# Reading an antibody interface on a HigA antitoxin

The target was a bacterial HigA family addiction module antidote protein, the antitoxin of a toxin–antitoxin pair.

Target sequence: MTHHKLPPIYPGEILKEEFLDPMGITPYRLAKDIGVPQIHISQILHGKRSITPITAIRLGLYFGNSPQFWMNLQTDYELEILEDKAEQEGKKASIKVTRPDGNVVTFGGNMPRGEETEPMASGVG

Starting antibody Fv: VH: EVQLVESGGGLVQPGGSLRLSCAASGFTFSQYFMHWVRKAPGKGLEWVARIFPKSGTTRYADSVKGRFTISADTSKNTAYLQMNSLRAEDTAVYYCSRAMFGTIFGLDYWGQGTLVTVSS VL: DIQMTQSPSSLSASVGDRVTITCRASQDIYDFLAWYQEKPGKAPKLLIYSATSLQSGVPSRFSGSRSGTDFTLTISSLQPEDFATYYCQQQIGGTSTFGQGTKVEIK

Structure prediction before any mutation:
Amino acid sequence: MTHHKLPPIYPGEILKEEFLDPMGITPYRLAKDIGVPQIHISQILHGKRSITPITAIRLGLYFGNSPQFWMNLQTDYELEILEDKAEQEGKKASIKVTRPDGNVVTFGGNMPRGEETEPMASGVG
Amino acid sequence: EVQLVESGGGLVQPGGSLRLSCAASGFTFSQYFMHWVRKAPGKGLEWVARIFPKSGTTRYADSVKGRFTISADTSKNTAYLQMNSLRAEDTAVYYCSRAMFGTIFGLDYWGQGTLVTVSS
Amino acid sequence: DIQMTQSPSSLSASVGDRVTITCRASQDIYDFLAWYQEKPGKAPKLLIYSATSLQSGVPSRFSGSRSGTDFTLTISSLQPEDFATYYCQQQIGGTSTFGQGTKVEIK
């Protein structure tokens, strides 16, 4: 059978393992060079602070990659955390949305079970 | 005018050793990742190893761990690949290449390659 | 190692065609994906890095996209010089891997 799911990798781990450690850049030096408080960098590296758009801009300027790279890391992490919650907690953590045609769709859970689904959908004609 | 020039390829018997060199110019050598990538006859590209010369940090493909060693001499702007316990499957053209900061960047400059043939 | 499954292994196309090549990663590699063009007897050329970023000097007909662990290289209007083998590469974690390659041939 397939493997257990590993925890999502937070953006600070990517920053540390793929940028800082390979280049020998300390968190102190990073904070100084990009002009942010060291506590902010420490919090990002430990998963306690999100990478915000302004921080993504500063990191992108420093490393020469796009701010969008850093924002994508953060967005992917946050969505993956929600997906994992829904898989672990099932219906309790699922997000249900009714589409304009009356169909109910679910993020991160089982297929809709019809619990709150009404057979009132307009249907295609 | 970034240039990467590989050398040291040749014919070697199985179990033998070779040392490849990659002479670099046109950029601040210690501040760029240096990579080795190989292409065996009839096969695709295979990443081999990388080093960040300033920190000395290295990484290796599983297929070469324990047999190959990447190193760099910043005073000579040269990266090296020491290949030991060579096998027939190590036969390939070996390229050196570089990447900018962080592992997100691709291999933007490549040498012309040096051929290593492992044959009895 | 993270496996990169590239498809198709080959394709035939005409000048002016839109060509799409796909790589799938065996696990999440975020945007740590690059695309290369290789022609016989020459070193590979970087086209796309960070999944979607166009390398300097590469024509704008080349573009990259990502959807989860699926990555796509698109050539919007194939030119005669684009007949080559294309590779994707991931570079996250302790190792790096290339896809098996896609040979683009003239029809």

The site comprised helical residues within Glu13–Met23 and Phe63–Glu80, plus loop residues including Ile9, Gly64 and Asn65. Binder residues carry HC or LC for heavy or light chain, numbered sequentially along each; unprefixed residues are the target's. Every structure and binding effect here was computed, not measured.

## The CDR3 loops

Step 1 made LC G93I, and predicted affinity did not depart from that of the starting design, which was kept. LC Gly93 had hydrogen-bonded to Glu18 through its backbone. Isoleucine preserved that bond and leaned against Glu17 and Glu18, but the added contact brought no evident benefit.

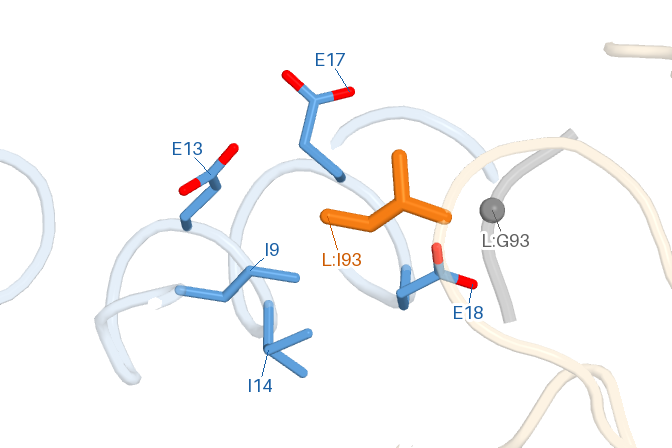
LC G93I near Glu17 and Glu18, with the old side chain gray, the new one orange and target residues blue. Here and below, any dashes link polar atoms that lie close in one sampled model; the description keeps to bonds found in a majority of the models.

Step 2 combined HC G102R, HC T103G and LC G93I; binding would probably be greatly improved, and this became the best design so far. HC Arg102 lay against Phe19 and Met23, which glycine had only grazed, while HC Gly103 gave up threonine's hydrogen bonds to Glu18. The binder shifted, bringing LC Ile93 against Ile9, Glu13 and Glu17. HC Arg50 formed a salt bridge with Glu18, and HC Arg59 with Glu17. This charge pairing plausibly helped, though no single edit could be credited.

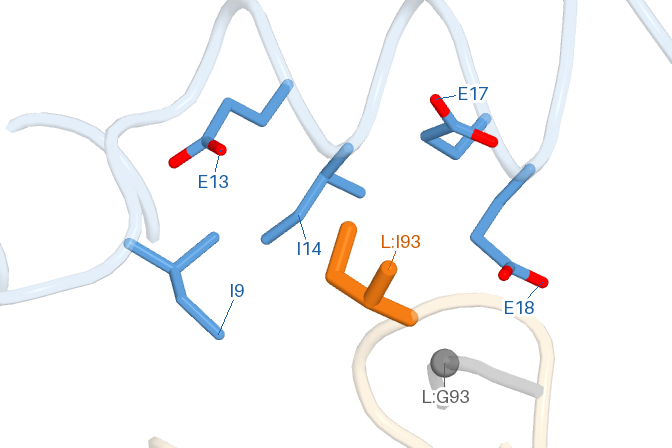
LC G93I beside Ile9, Glu13, Ile14, Glu17 and Glu18.

## The Pro22 and Ile9 patches

Step 3, HC F33S, F52G, S55A and F101L, was flagged for a large predicted affinity loss. HC Phe33, Phe52 and Ser55 had gathered around Pro22 and Met23, with HC Phe101 against Gly64. The variant could not be placed reliably, so its contacts were unknown; removing so much aromatic surface was a plausible cause.

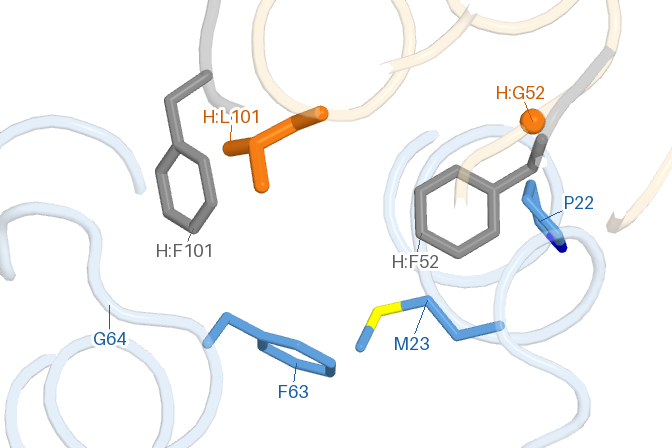
HC F101L and F52G overlaid on the earlier pose, with Pro22, Met23, Phe63 and Gly64.

Step 4, HC S55V, brought a predicted decline from the best design so far. Serine had hydrogen-bonded to the Pro22 backbone and touched Met23. Valine, lacking a hydroxyl, only brushed Met23 and Gly24, and the HC Arg59 salt bridge to Glu17 also disappeared. A small polar group seemed to suit this spot.

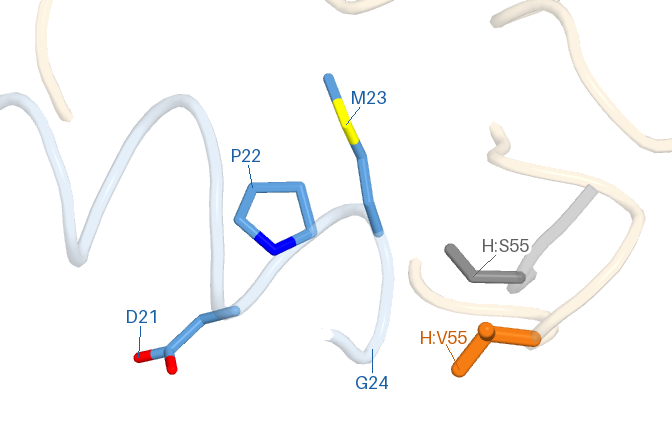
HC S55V near Pro22, Met23 and Gly24.

Step 5 made HC F52Y with LC Y30R, F32Y and I93M, and binding would probably be severely compromised. No dependable pose emerged. LC Tyr30 and Phe32 had covered a largely hydrophobic patch including Ile14 and Leu73, which may have tolerated added charge and polarity poorly, but the edits could not be separated.

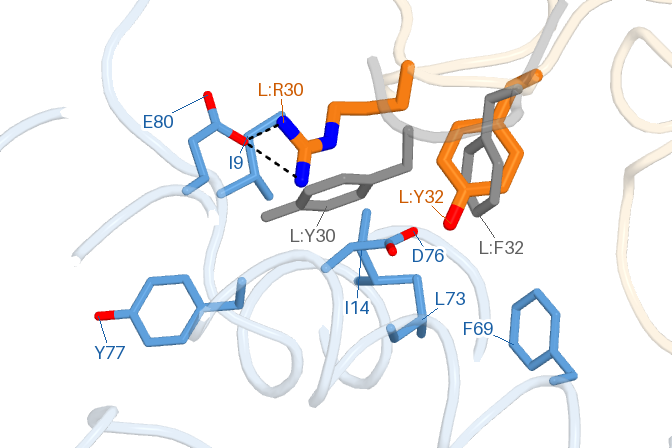
LC Y30R and F32Y with Ile9, Ile14, Phe69, Leu73 and Asp76.

Step 6, HC F33N, raised a flag for a predicted loss of affinity. Phenylalanine had rested on Pro22, whereas asparagine made no lasting target contact. Aromatic faces fit well against proline rings, and the shorter, polar side chain probably could not substitute.

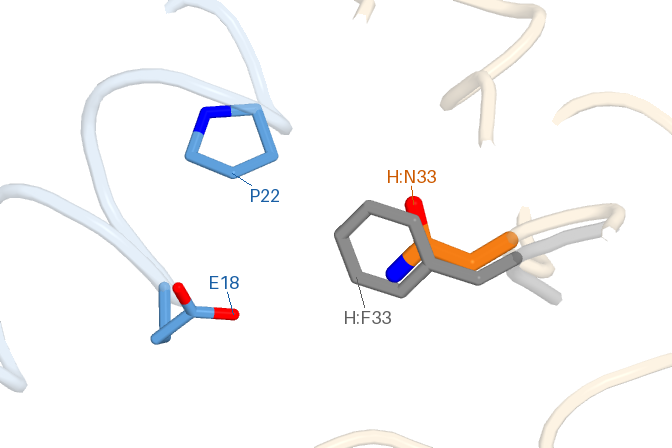
HC F33N with Glu18 and Pro22.

Step 7, LC Y30D, gave a steep decline in predicted affinity. Tyrosine had hydrogen-bonded to the Ile9 backbone while contacting Ile9, Ile14, Leu73, Asp76 and Tyr77. Aspartate lost all of this and put a negative charge near Asp76, so lost packing and repulsion probably both mattered.

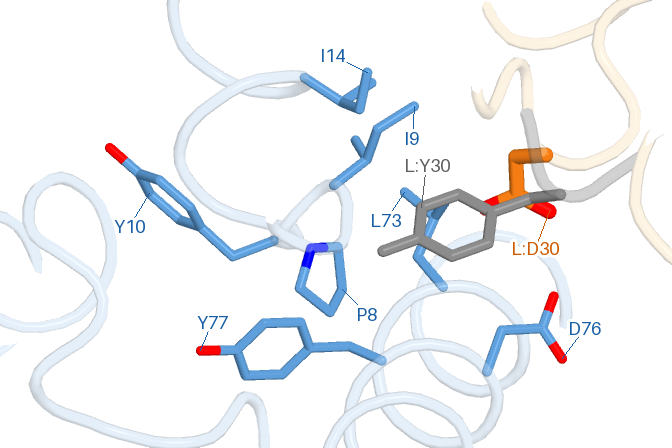
LC Y30D with Ile9, Ile14, Leu73, Asp76 and Tyr77.

Step 8 made HC T57W, which was expected to improve binding and was carried forward. Threonine had touched Pro22 and hydrogen-bonded to the Asp21 backbone. Tryptophan surrendered the bond but lay against both residues, and its broad ring apparently more than repaid the loss.

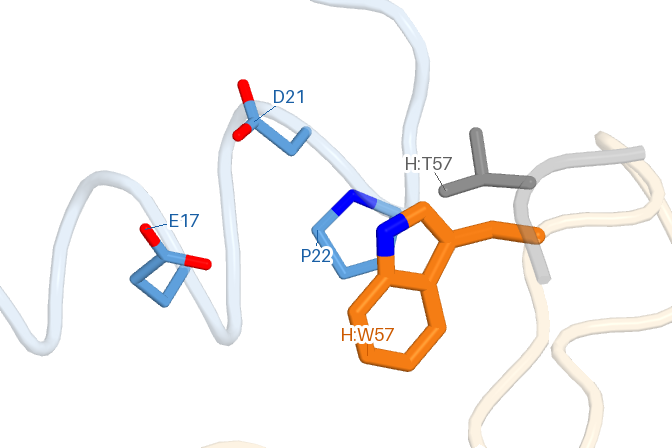
HC T57W beside Asp21 and Pro22.

## CDR-H3 and the surrounding loops

Step 9, HC F33T, HC G103E and LC I93L, was flagged for a large predicted affinity loss. HC Thr33 lost the Pro22 contact, echoing step 6. HC Glu103 reached Asn65 and the Ser66 backbone, but neighbouring HC Arg102 left Phe19 and Met23, suggesting that the extra bulk disturbed the loop. LC Leu93 kept isoleucine's contacts and added a backbone hydrogen bond to Glu18, making it a less obvious suspect.

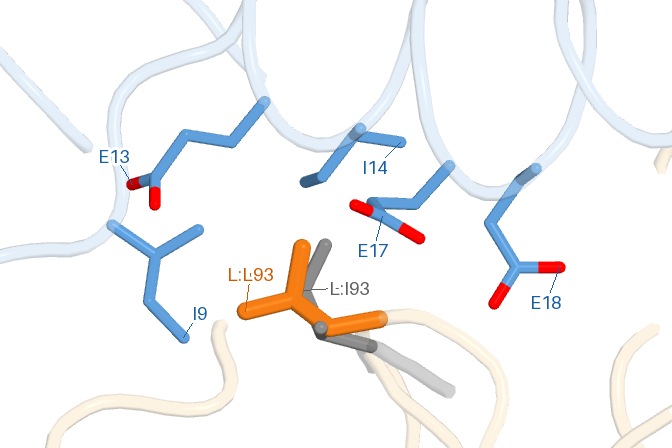
LC I93L with Ile9, Glu13, Ile14, Glu17 and Glu18.

Step 10 joined HC F52Y and A99E with LC D28E and D31N; predicted affinity improved, and this became the best design so far. HC Tyr52 retained the contacts with Pro22 and Met23, LC Glu28 stayed near the like-charged Glu80, and LC Asn31, like the aspartate before it, made no stable contact. HC Glu99 even introduced a negative charge near Glu18. These contacts did not explain the gain. A possible contributor was HC Arg102, which traded Phe19 for contact with Phe63 and a backbone hydrogen bond to Asn65.

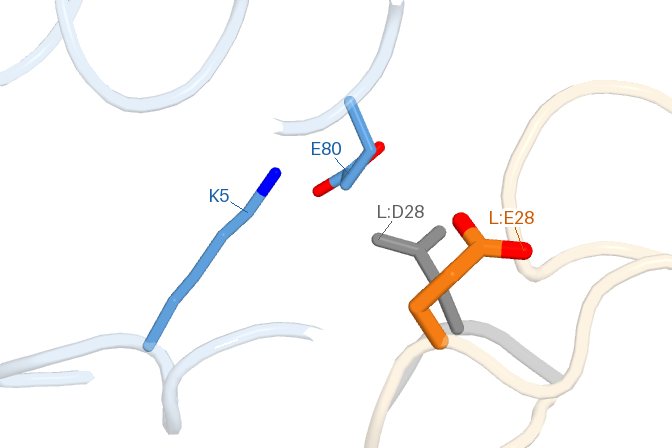
LC D28E with Lys5 and Glu80.

Step 11 made HC S55R, F101L and R102L, and binding would probably be much weaker. The model found no trustworthy placement. The edits removed the hydroxyl that bonded to Pro22, the ring against Gly64, and the arginine that contacted Met23 and hydrogen-bonded to the Phe63 backbone. Any of these losses could have contributed.

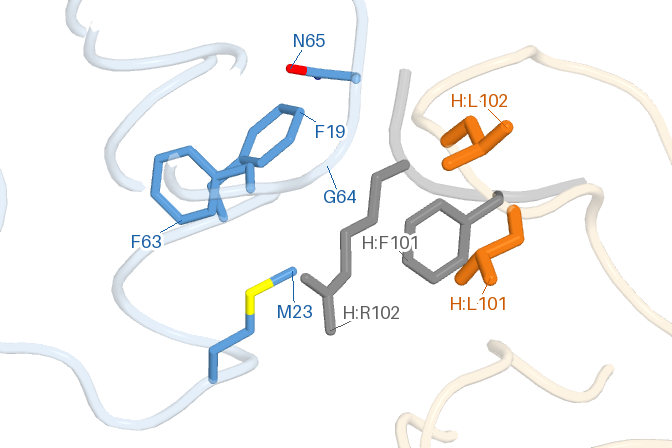
HC R102L and F101L overlaid on the earlier pose, with Phe19, Met23, Phe63, Gly64 and Asn65.

Step 12, HC G103A with LC Y30L and G94R, drew a flag for a large predicted drop in affinity. HC Ala103 met Phe19 and Phe69 more fully than glycine had, and LC Arg94 kept its backbone bond to Glu18 while pairing with Glu17. However, the binder shifted and HC Arg59 lost its own bridge to Glu17. LC Leu30 touched only Ile9, abandoning most of tyrosine's footprint, which may have outweighed the new contacts.

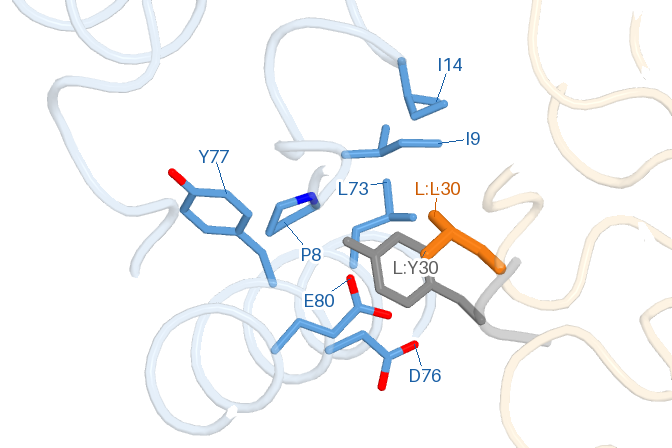
LC Y30L with Ile9, Ile14, Leu73, Asp76 and Tyr77.

## Glu18 and the flanking patches

Step 13, HC R50Y, produced a sharp predicted decline from the best design so far. Arginine had formed a salt bridge with Glu18, which tyrosine scarcely reached. HC Tyr52 also lost Pro22, and new contacts elsewhere did not compensate. As a lone edit, this argued strongly for a positive charge here.

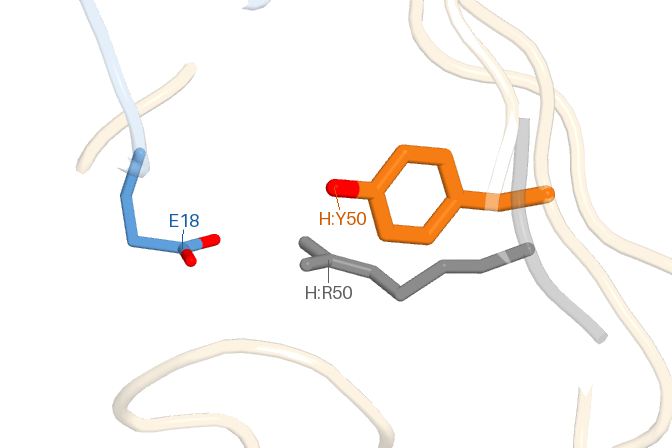
HC R50Y beside Glu18.

Step 14 made HC Y52I with LC E28P and Y30F, and binding would probably be heavily compromised. HC Ile52 held Pro22 but lost Met23. LC Pro28 still touched Glu80, without the like charge. LC Phe30 kept much of tyrosine's packing but lost Tyr77 and the hydrogen bond to Ile9. That hinted that the hydroxyl mattered, although it was never tested alone.

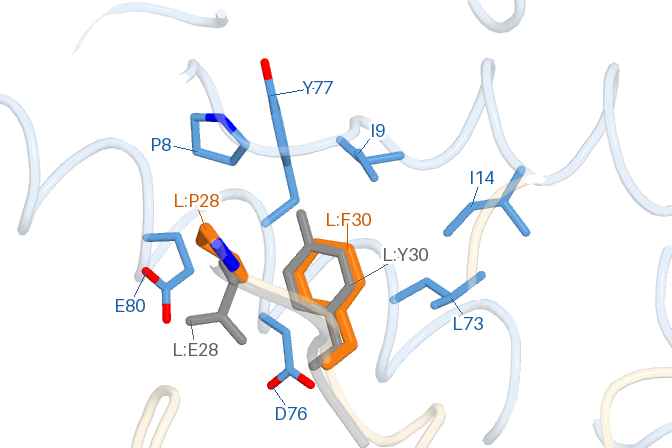
LC Y30F and E28P with Ile9, Leu73, Asp76, Tyr77 and Glu80.

## What this target wants

The best design overall came from step 10, carrying HC F52Y, T57W, A99E, G102R and T103G with LC D28E, D31N and G93I. It was predicted to bind far better than the start, with a confidently modelled interface.

Final sequence: VH: EVQLVESGGGLVQPGGSLRLSCAASGFTFSQYFMHWVRKAPGKGLEWVARIYPKSGWTRYADSVKGRFTISADTSKNTAYLQMNSLRAEDTAVYYCSREMFRGIFGLDYWGQGTLVTVSS VL: DIQMTQSPSSLSASVGDRVTITCRASQEIYNFLAWYQEKPGKAPKLLIYSATSLQSGVPSRFSGSRSGTDFTLTISSLQPEDFATYYCQQQIIGTSTFGQGTKVEIK

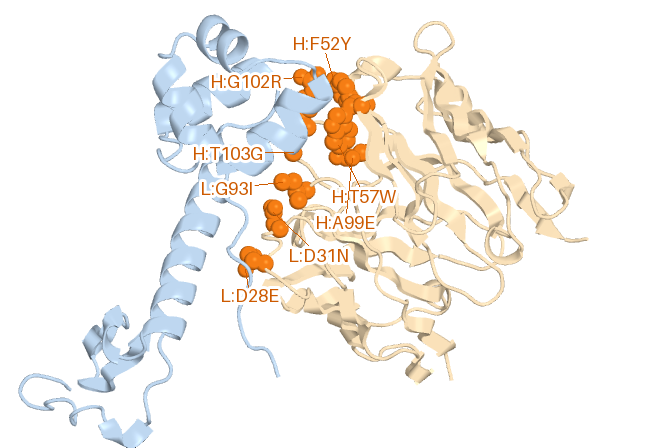
The final complex, with the target pale blue, the binder pale orange and side chains changed from the start as orange spheres.

The predictions favored arginines facing the acidic helix, most clearly HC Arg50 at Glu18, with HC Arg59 at Glu17. Around Pro22 and Met23 they favored aromatic rings at HC 33, 52 and 57, plus the small hydroxyl of HC Ser55. On the patch around Ile9, Ile14 and Leu73, they favored LC Tyr30, offering both a ring and a hydrogen bond, supported by LC Phe32. HC Phe101, Arg102 and Gly103 and LC Ile93 also belonged to the preferred arrangement, though their individual worth remained unresolved.

The predictions disfavored shrinking the interface aromatics, putting an acid at LC 30 near Asp76, replacing the HC Ser55 hydroxyl with a nonpolar group, and giving up the salt bridge to Glu18.